The target was a DUF4393 domain-containing protein from Pseudomonadota.

Target sequence: MEQENDLLGIKPVARAAEKSVDGLGVFLGKICMPVAEELGLYFQDKVKVWRASNAAKIEAKAEQIAIKNGGFEGKVVHPLLAWKIIENGSFADTPELQSVWAGLLSSSLNDDLDDSNHIFIDLVSQLTSIQVKIIEYSCLTANKYISSQGYIQADDLILDASIIFEVSGCNDIHRLDRELDHLNNLGLFSALGGGGFHPDNGTVILTPSPLSLQLFVRCCGANEDPVTFYKAKVKETTEPKEN

Starting minibinder sequence: LPFLDLDGPYNNHEVKKILRYINRNIRKFTPAEIDQLIRLLQKQLKRWKGDPELAAEIQAAIERLRRARAQ

Modelled complex:
């Protein structure tokens, strides 16, 4: 609303540019009204338009995901999760990060106040855009199986090192090495051997851990069993006879 | 080797992952780690007697570990 032309031709005050970002709080108002009001006031008073715009994009993407997943009528998001997702996600200025935060908001929808996404929110808040691309690639590409103890696991994903330069869009090997080391420290690569560059043969190990596989399900906006989510990639197993 | 349950039940995919891990790291294991891996594989060899192809892969890995231990 600014314009002004006001009668004197003098002008504009920047006040209207600070007032609102369209769409912010609309989806939250349907799934978590008390937090929608608190976040709206917080962003209006404390936060620049740039972050509010990112938060609005995340809400819009999350609503689209929820509609594609069958709608959200009668479902709610735990207030703590909604707050953390939008506040942390407001700094996300890349499509990859925005989509992950939107997925986490959509996968937090439940019939009850379920807080199980709390650990995934904390993990994502520590990830770079490059790490998100690597996790997405690893979780989509690896073949999966069910362990003897009933848990989803990934089979080995060991690739020519050129693949990670393509997936990440980065050709700085020192940066990629520390990005991979950080993913190991977060437990996002398989405990058996870990992830990273193999120095002698030009390969990279990207085998996702069970935690990484579950994180990716929730970041896609799904709240279903990982076996169902990955089903086309889940391979049959056999057991030893003496057991 | 704290990420391996030396007495764990393993399906065929898990045994093959362990065999590939051993092959990738054969030159990096300590003597104590080699001894632990041989014990694990000897238990798996017994369990997988009904799968001659996998049993042969397990036996070959035991022999590679024994050669590495002797060096």
């Amino acid at each position: 609303m600014e314009q002004e032309n006001d009668l004197l031709g003098i002008k504009p005050v920047a006040r209207a540019a600070e007032k609102s970002v369209d769409g912010l709080g609309v989806f939250l108002g349907k799934i978590c009204m008390p937090v929608a009001e608190e976040l709206g006031l917080y962003f209006q008073d404390k936060v620049k338009v740039w972050r509010a715009s990112n938060a609005a994009k995340i809400e819009a993407k999350a609503e689209q995901i929820a509609i594609k997943n069958g709608g959200f009528e009668g479902k709610v998001v735990h207030p703590l999760l909604a707050w953390k997702i939008i506040e942390n996600g407001s700094f996300a200025d890349t499509p990859e990060l925005q989509s992950v935060w939107a997925g986490l908001l959509s996968s937090s929808l439940n019939d009850d106040l379920d807080d199980s996404n709390h650990i995934f929110i904390d993990l994502v808040s520590q990830l770079t855009s490059i790490q998100v691309k690597i996790i997405e690639y690893s979780c989509l590409t690896a073949n999966k199986y069910i362990s003897s103890q009933g848990y989803i696991q990934a089979d080995d994903l060991i690739l020519d090192a050129s693949i990670i330069f393509e997936v990440s869009g980065c050709n700085d090997i020192h940066r990629l090495d520390r990005e991979l080391d950080h993913l190991n420290n977060l437990g996002l690569f398989s405990a058996l051997g870990g992830g990273g560059f193999h120095p002698d043969n030009g390969t990279v190990i990207l085998t996702p851990s069970p935690l990484s596989l579950q994180l990716f399900v929730r970041c896609c906006g799904a709240n279903e069993d990982p076996v169902t989510f990955y089903k086309a990639k889940v391979k049959e197993t056999t057991e030893p006879k003496e057991n | 080797l704290p990420f391996l349950d030396l007495d764990g039940p393993y399906n065929n995919h898990e045994v093959k992952k362990i065999l590939r891990y051993i092959n990738r790291n054969i030159r990096k294991f300590t003597p104590a780690e080699i001894d632990q891996l041989i014990r694990l594989l000897q238990k798996q060899l017994k369990r997988w007697k009904g799968d001659p192809e996998l049993a042969a892969e397990i036996q070959a890995a035991i022999e590679r570990l024994r050669r590495a231990r002797a060096q």

All structures and effects on binding described here came from computational prediction, not laboratory measurement.

## Mutant 1: K17T

When K17T was modeled, the complex was destabilized relative to the starting design, which served as the first template. In the binder's first helix, K17 had packed against target Y145 and D156 and hydrogen-bonded to the backbone of A154. Threonine touched only target L192, and binder N11 lost its backbone hydrogen bond to target S148. The shorter side chain probably could not reach lysine's partners.

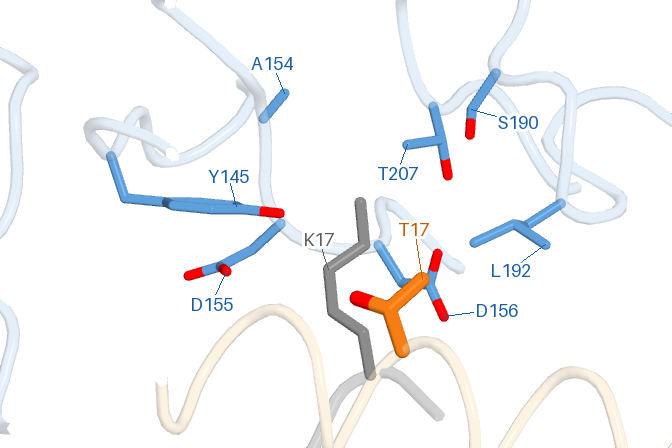
K17T, with the old side chain in gray, the new one in orange and target residues, including Y145, A154, D156 and L192, in blue. Each close-up shows one of several predicted models, with close polar atoms joined by dashes; the discussion ignores those that don't recur across predictions.

## Mutant 2: E14A

With E14A, predicted recognition of the target deteriorated sharply. Binder E14, also in helix 1, had rested against target Y145 and S147 and hydrogen-bonded to both the backbone and side chain of S148. Alanine has no polar group to do this, and the mutant could not be placed reliably, suggesting that the glutamate was an anchor.

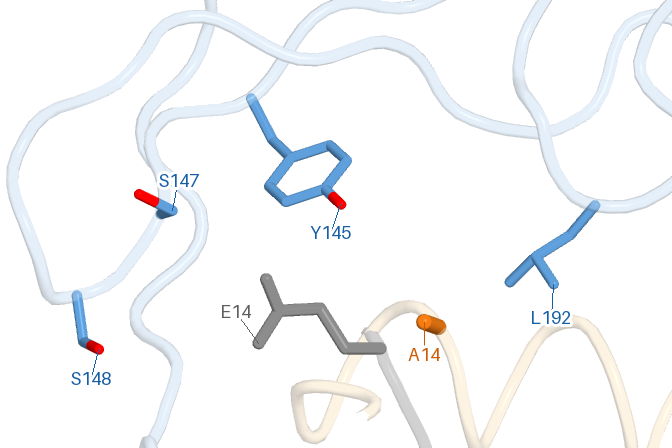
E14A beside target Y145, S147 and S148.

## Mutant 3: Y10D/E14D/Y21H

The computed effect of Y10D/E14D/Y21H on binding was strongly unfavorable, and no dependable pose emerged. E14D kept the charge but shortened the reach toward target S148. Y21H put a smaller, more polar ring where tyrosine had packed on target L192, while Y10D changed a loop residue that only grazed the target. This mutant could not separate their effects.

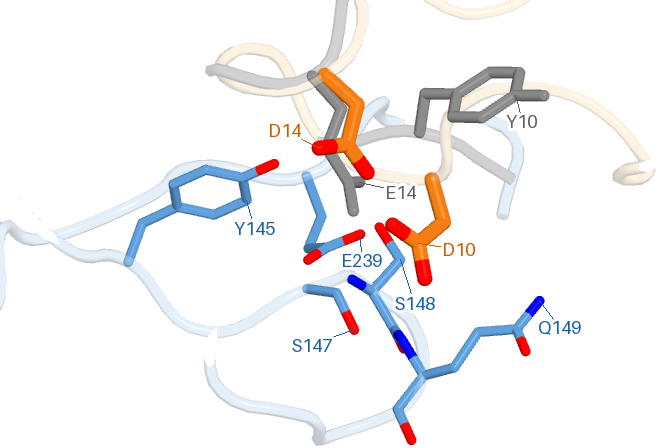
E14D and Y10D overlaid on the template's pose, near target Y145, S147, S148 and E239.

## Mutant 4: Y10D

Predicted engagement of the target by the Y10D mutant waned drastically, leaving its position uncertain. Binder Y10 had only brushed target S148 and P240, so its contacts did not explain the loss. Tyrosine may have supported the loop's shape, or aspartate may have been repelled by nearby target E239. Since Y10D alone did this much, the previous mutant revealed little about E14D or Y21H.

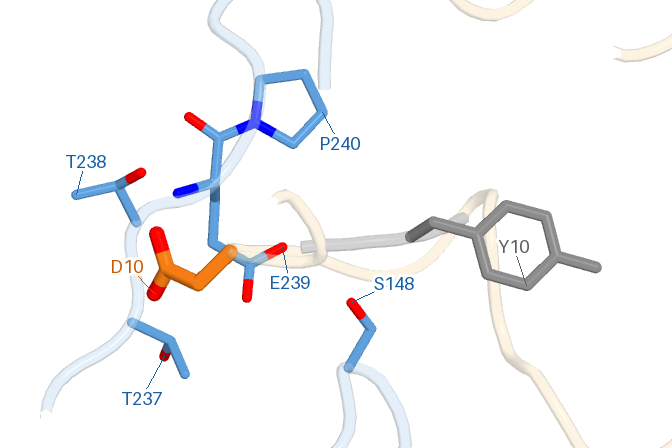
Y10D overlaid on the template's pose, near target S148, E239 and P240.

## Mutant 5: H13R

With H13R on the binder, predicted affinity increased relative to the template. Histidine, in helix 1, had packed on target Y145 and T237 and hydrogen-bonded to D155 and the backbone of E236. Arginine kept the packing and the backbone bond, reached target K235, and formed a salt bridge with D155. Its length and dependable positive charge probably suited that carboxylate better, although binder K17 no longer packed on target Y145. This mutant became the template.

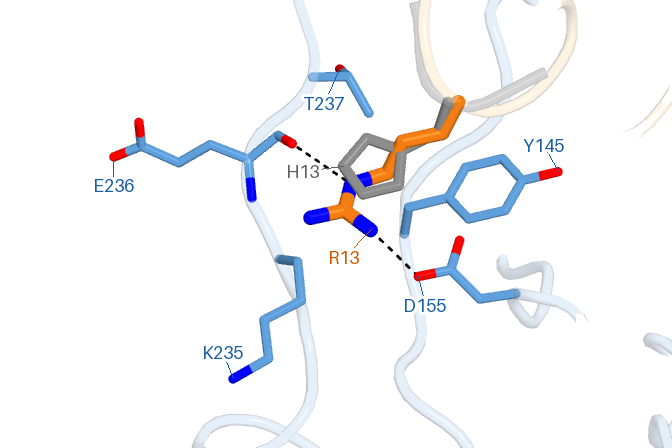
H13R among target Y145, D155, K235, E236 and T237.

## Mutant 6: P9D

In this binder, P9D left predicted binding about the same. The loop proline had lain at the fringe of target S148 and Q149, whereas D9 made a backbone hydrogen bond to S148. Removing proline frees a backbone NH but also loosens the chain, and the two effects may have canceled. The template was kept.

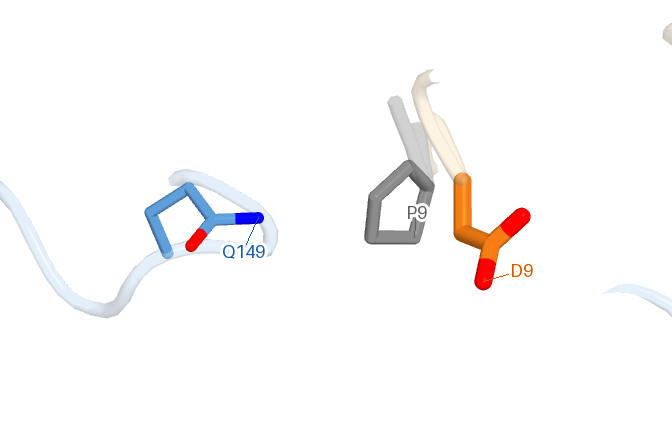
P9D next to target Q149.

## Mutant 7: P2A/P9D/K17Q

When P2A/P9D/K17Q was modeled, the complex was stabilized. Neither residue at loop position 2 made lasting contact, and D9 again bonded through its backbone to target S148. Like lysine in the template, Q17 bonded to the backbone of target A154 and packed on L192. It gave up a hydrogen bond to target S190 but gained bonds to Y145 and D156, as an amide can both donate and accept. Binder I18 now packed on target L192, and binder R24 bonded to the backbone of target G193.

Because P9D alone had been neutral, K17Q was the likeliest contributor, though it was never isolated. All three mutations were carried into the new template.

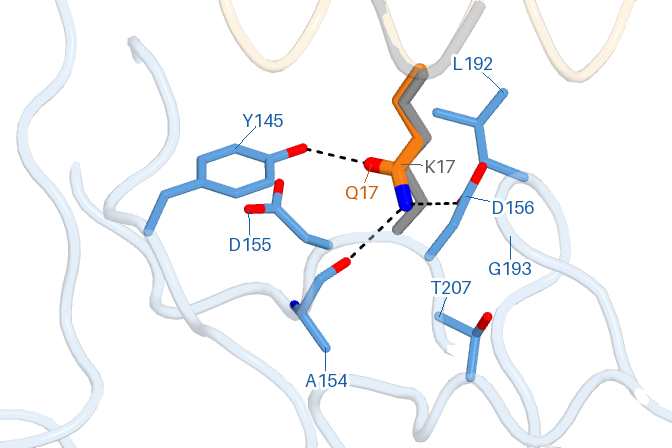
K17Q among target Y145, A154, D156 and L192.

## Mutant 8: R13M/K28R/E57Q

Once R13M/K28R/E57Q was made, predicted recognition deteriorated severely, with no trustworthy placement. Methionine is long enough to pack but could not replace arginine's salt bridge to target D155 or its bond to the E236 backbone. Binder K28 in helix 1 and E57 in helix 3 had made no consistent contact, which pointed to R13M without proving it responsible.

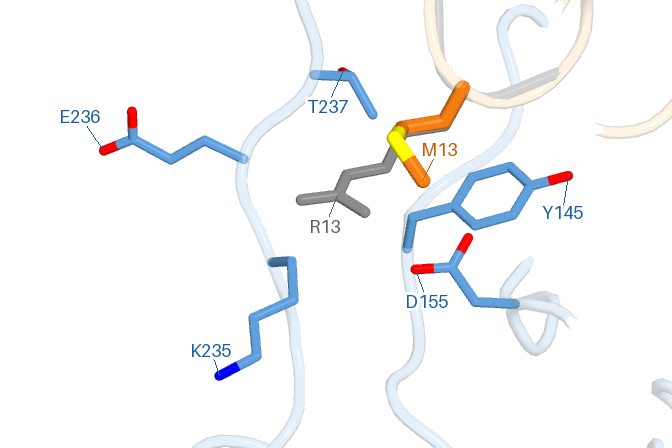
R13M overlaid on the template's pose, near target Y145, D155 and E236.

## Mutant 9: F3L

The computed effect of F3L on binding was highly unfavorable. F3, in the binder's N-terminal loop, had packed against target A191 and L192, and with leucine there the pose became uncertain. Hydrophobicity alone was apparently insufficient, perhaps because this small patch suited a broad, flat ring better than a branched chain.

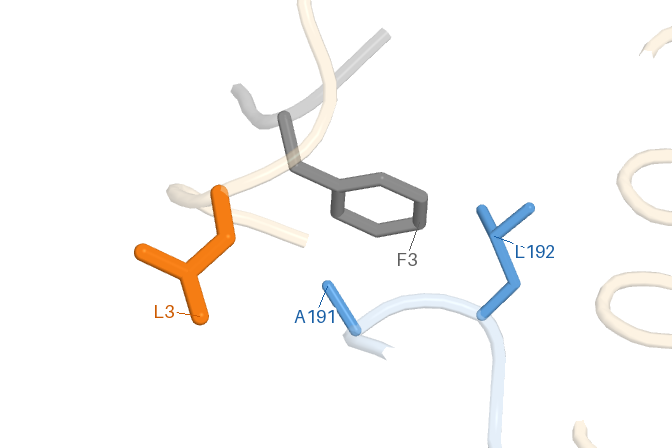
F3L beside target A191 and L192.

## Mutant 10: N12H

Modeled engagement by the N12H mutant waned greatly. At the start of binder helix 1, N12 had packed on target T238 and hydrogen-bonded to both its side chain and its backbone. Histidine retained only the bond between the two backbones. The compact amide probably fitted a geometry that the bulkier ring could not match.

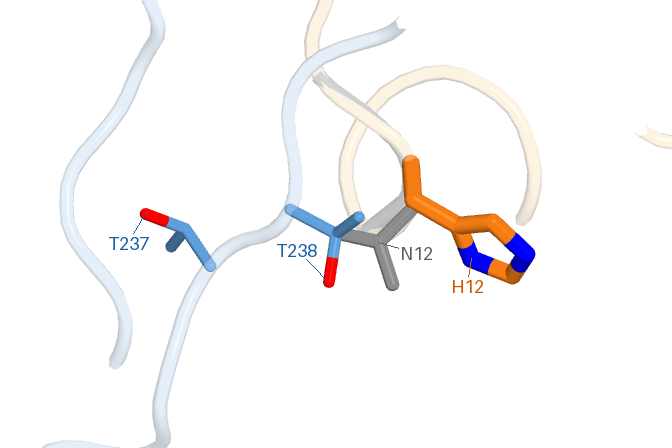
N12H beside target T237 and T238.

## Mutant 11: R20K

With R20K, predicted affinity fell far below the template's. R20, in binder helix 1, had formed a salt bridge with target D156, which lysine scarcely reached. The binder shifted, losing the N12 bond to the target T238 side chain, I18 packing on target L192 and the R24 bond to target G193. The charge was unchanged, so arginine's reach and forked guanidinium group probably mattered.

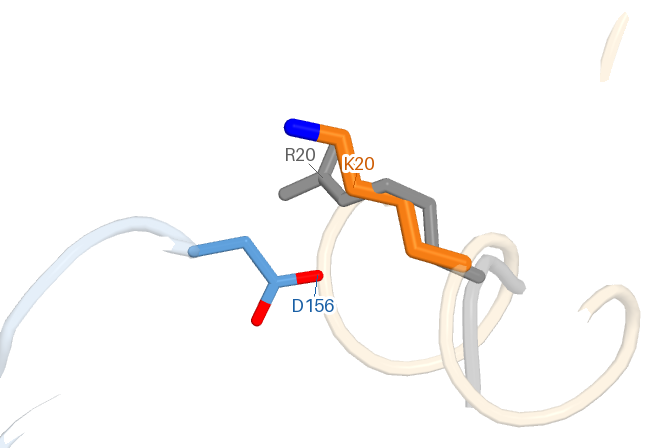
R20K opposite target D156.

## Mutant 12: E14M/R20H/Y21Q

In this binder, E14M/R20H/Y21Q greatly reduced predicted binding and left no convincing pose. The mutations removed the carboxylate that bonded to target S148, the arginine paired with target D156 and the ring lying on target L192. Blame could not be divided, though single mutants had already shown binder positions 14 and 20 to be sensitive.

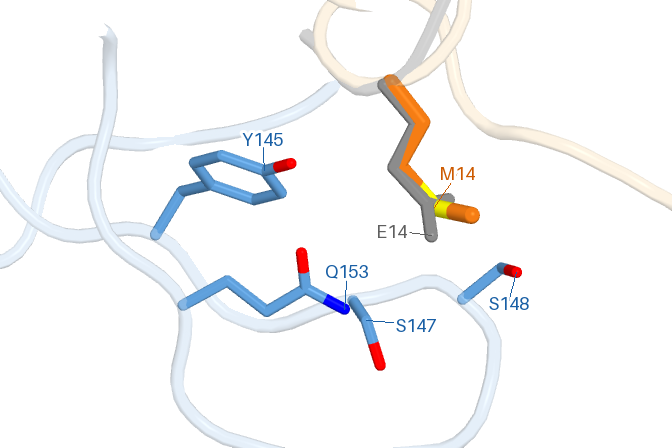
E14M overlaid on the template's pose, near target Y145, S147 and S148.

## Mutant 13: R13K/E57Q/E63D

When R13K/E57Q/E63D was modeled, the complex was heavily destabilized and its arrangement became uncertain. Lysine kept the charge but may have been unable to engage target D155 and the E236 backbone together, as arginine had. Binder E57 and E63, in helix 3, had no stable target contacts. Still, E57Q also accompanied R13M, so an indirect effect from it remained possible.

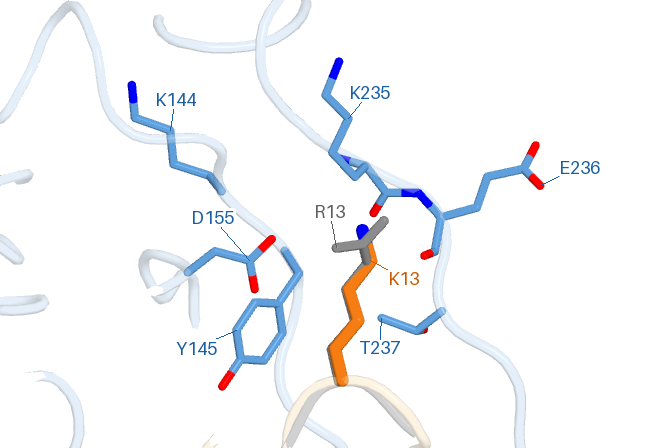
R13K overlaid on the template's pose, near target Y145, D155 and E236.

## Mutant 14: F3H

With F3H, predicted recognition deteriorated, though less than with F3L. Where phenylalanine had covered target A191 and L192, histidine only skimmed A191, and binder I18 also lost its packing on L192. Together, the two mutants suggested that this position favored a side chain both flat and nonpolar, with histidine supplying only the flatness.

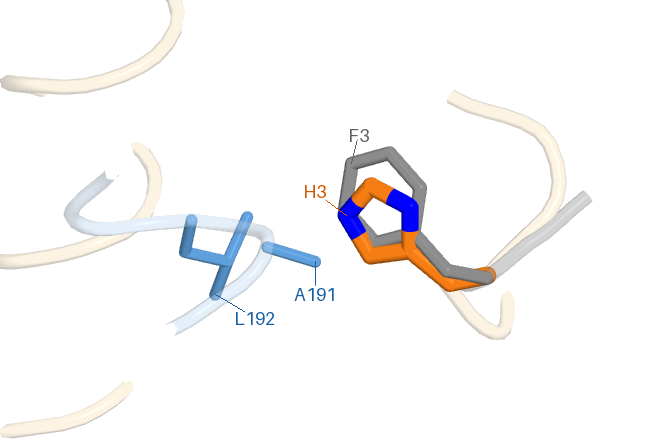
F3H beside target A191 and L192.

## Mutant 15: D9E/I18T/R20M

The predicted effect of D9E/I18T/R20M on binding was very unfavorable, with no reliable pose. R20M removed the charge facing target D156, and I18T made a helix 1 contact with target L192 smaller and more polar. D9E looked milder, since D9 had bonded to target S148 through its backbone. None of these mutations was tested alone.

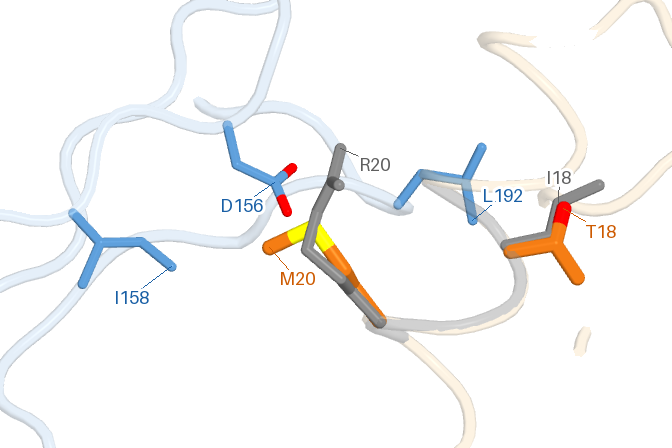
R20M and I18T overlaid on the template's pose, near target D156, I158 and L192.

## Mutant 16: R20W

Computed engagement by the R20W mutant waned steeply, and the binder could not be positioned with confidence. Tryptophan is bulky and uncharged and cannot form arginine's salt bridge with target D156. As with R20K, the result suggested that this site needed a positive charge delivered at the right distance.

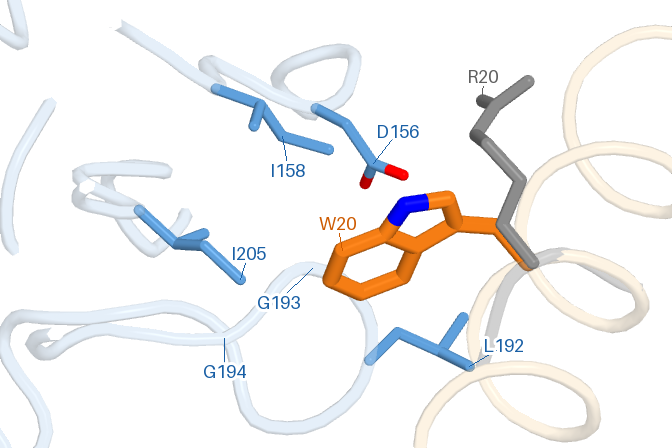
R20W overlaid on the template's pose, near target D156, I158 and L192.

## Mutant 17: N12L/R13N/R47I

With N12L/R13N/R47I, predicted affinity dropped far below the template's, and the pose was unresolved. Leucine lacked the amide that had bonded to target T238, and asparagine lacked the length and charge that had served target D155. R47I shortened a binder helix 2 residue that had packed on target P240. Any of these could have contributed.

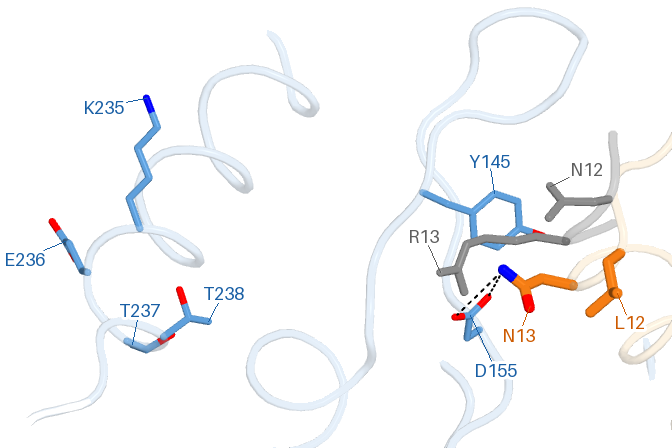
R13N and N12L near target Y145, D155, T237 and T238.

## Mutant 18: Y10P/R24H/R47M

In this binder, Y10P/R24H/R47M sharply reduced predicted binding, giving no credible placement. R24, in helix 1, had formed a salt bridge with target D156 and bonded to the backbones of L192 and G193, a span histidine was unlikely to cover. Y10P constrained the loop at an already sensitive position, and R47M altered the contact with target P240. Their separate effects remained unknown.

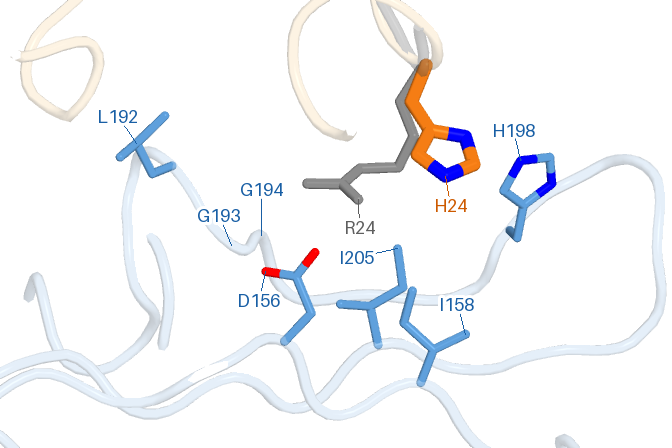
R24H overlaid on the template's pose, near target D156, L192 and G193.

## The final design

The best design was mutant 7, carrying P2A/P9D/H13R/K17Q. It was predicted to bind far better than the starting design, with a confidently modeled interface.

Final sequence: LAFLDLDGDYNNREVKQILRYINRNIRKFTPAEIDQLIRLLQKQLKRWKGDPELAAEIQAAIERLRRARAQ

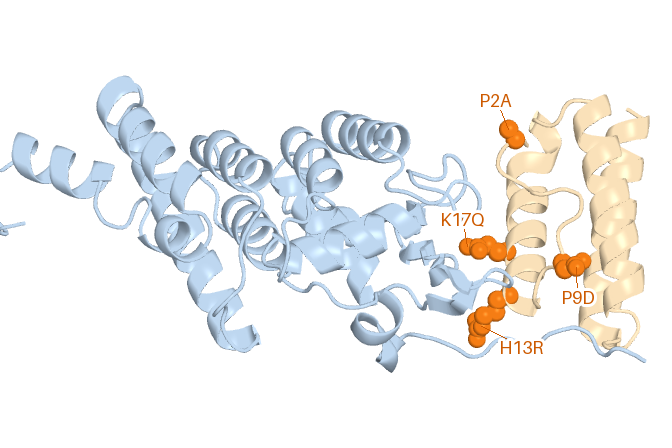
The whole final complex, with the target in pale blue, the binder in pale orange and side chains that differ from the start as orange spheres.

## What this target favored

The predictions favored a mostly polar face on binder helix 1, with side chains of the right length. They preferred asparagine at 12 for target T238, arginine at 13 for target D155 and the E236 backbone, and glutamate at 14 for target S148. Target D156 was met by binder R20, Q17 and R24, with the clearest evidence for R20.

Nonpolar packing centered on target A191 and L192, where the predictions favored phenylalanine at binder position 3, with I18 and Y21 alongside on L192. Binder R47 and W48 covered target P240, though neither was varied alone. Binder Y10 appeared worth keeping despite its slight contact, while position 9 accepted proline or aspartate.

The predictions argued against shortening these polar side chains, removing their charges or putting an acid at position 10. They also disfavored seemingly conservative swaps such as R20K and F3L, which preserved charge or hydrophobicity but changed the shape presented to the target.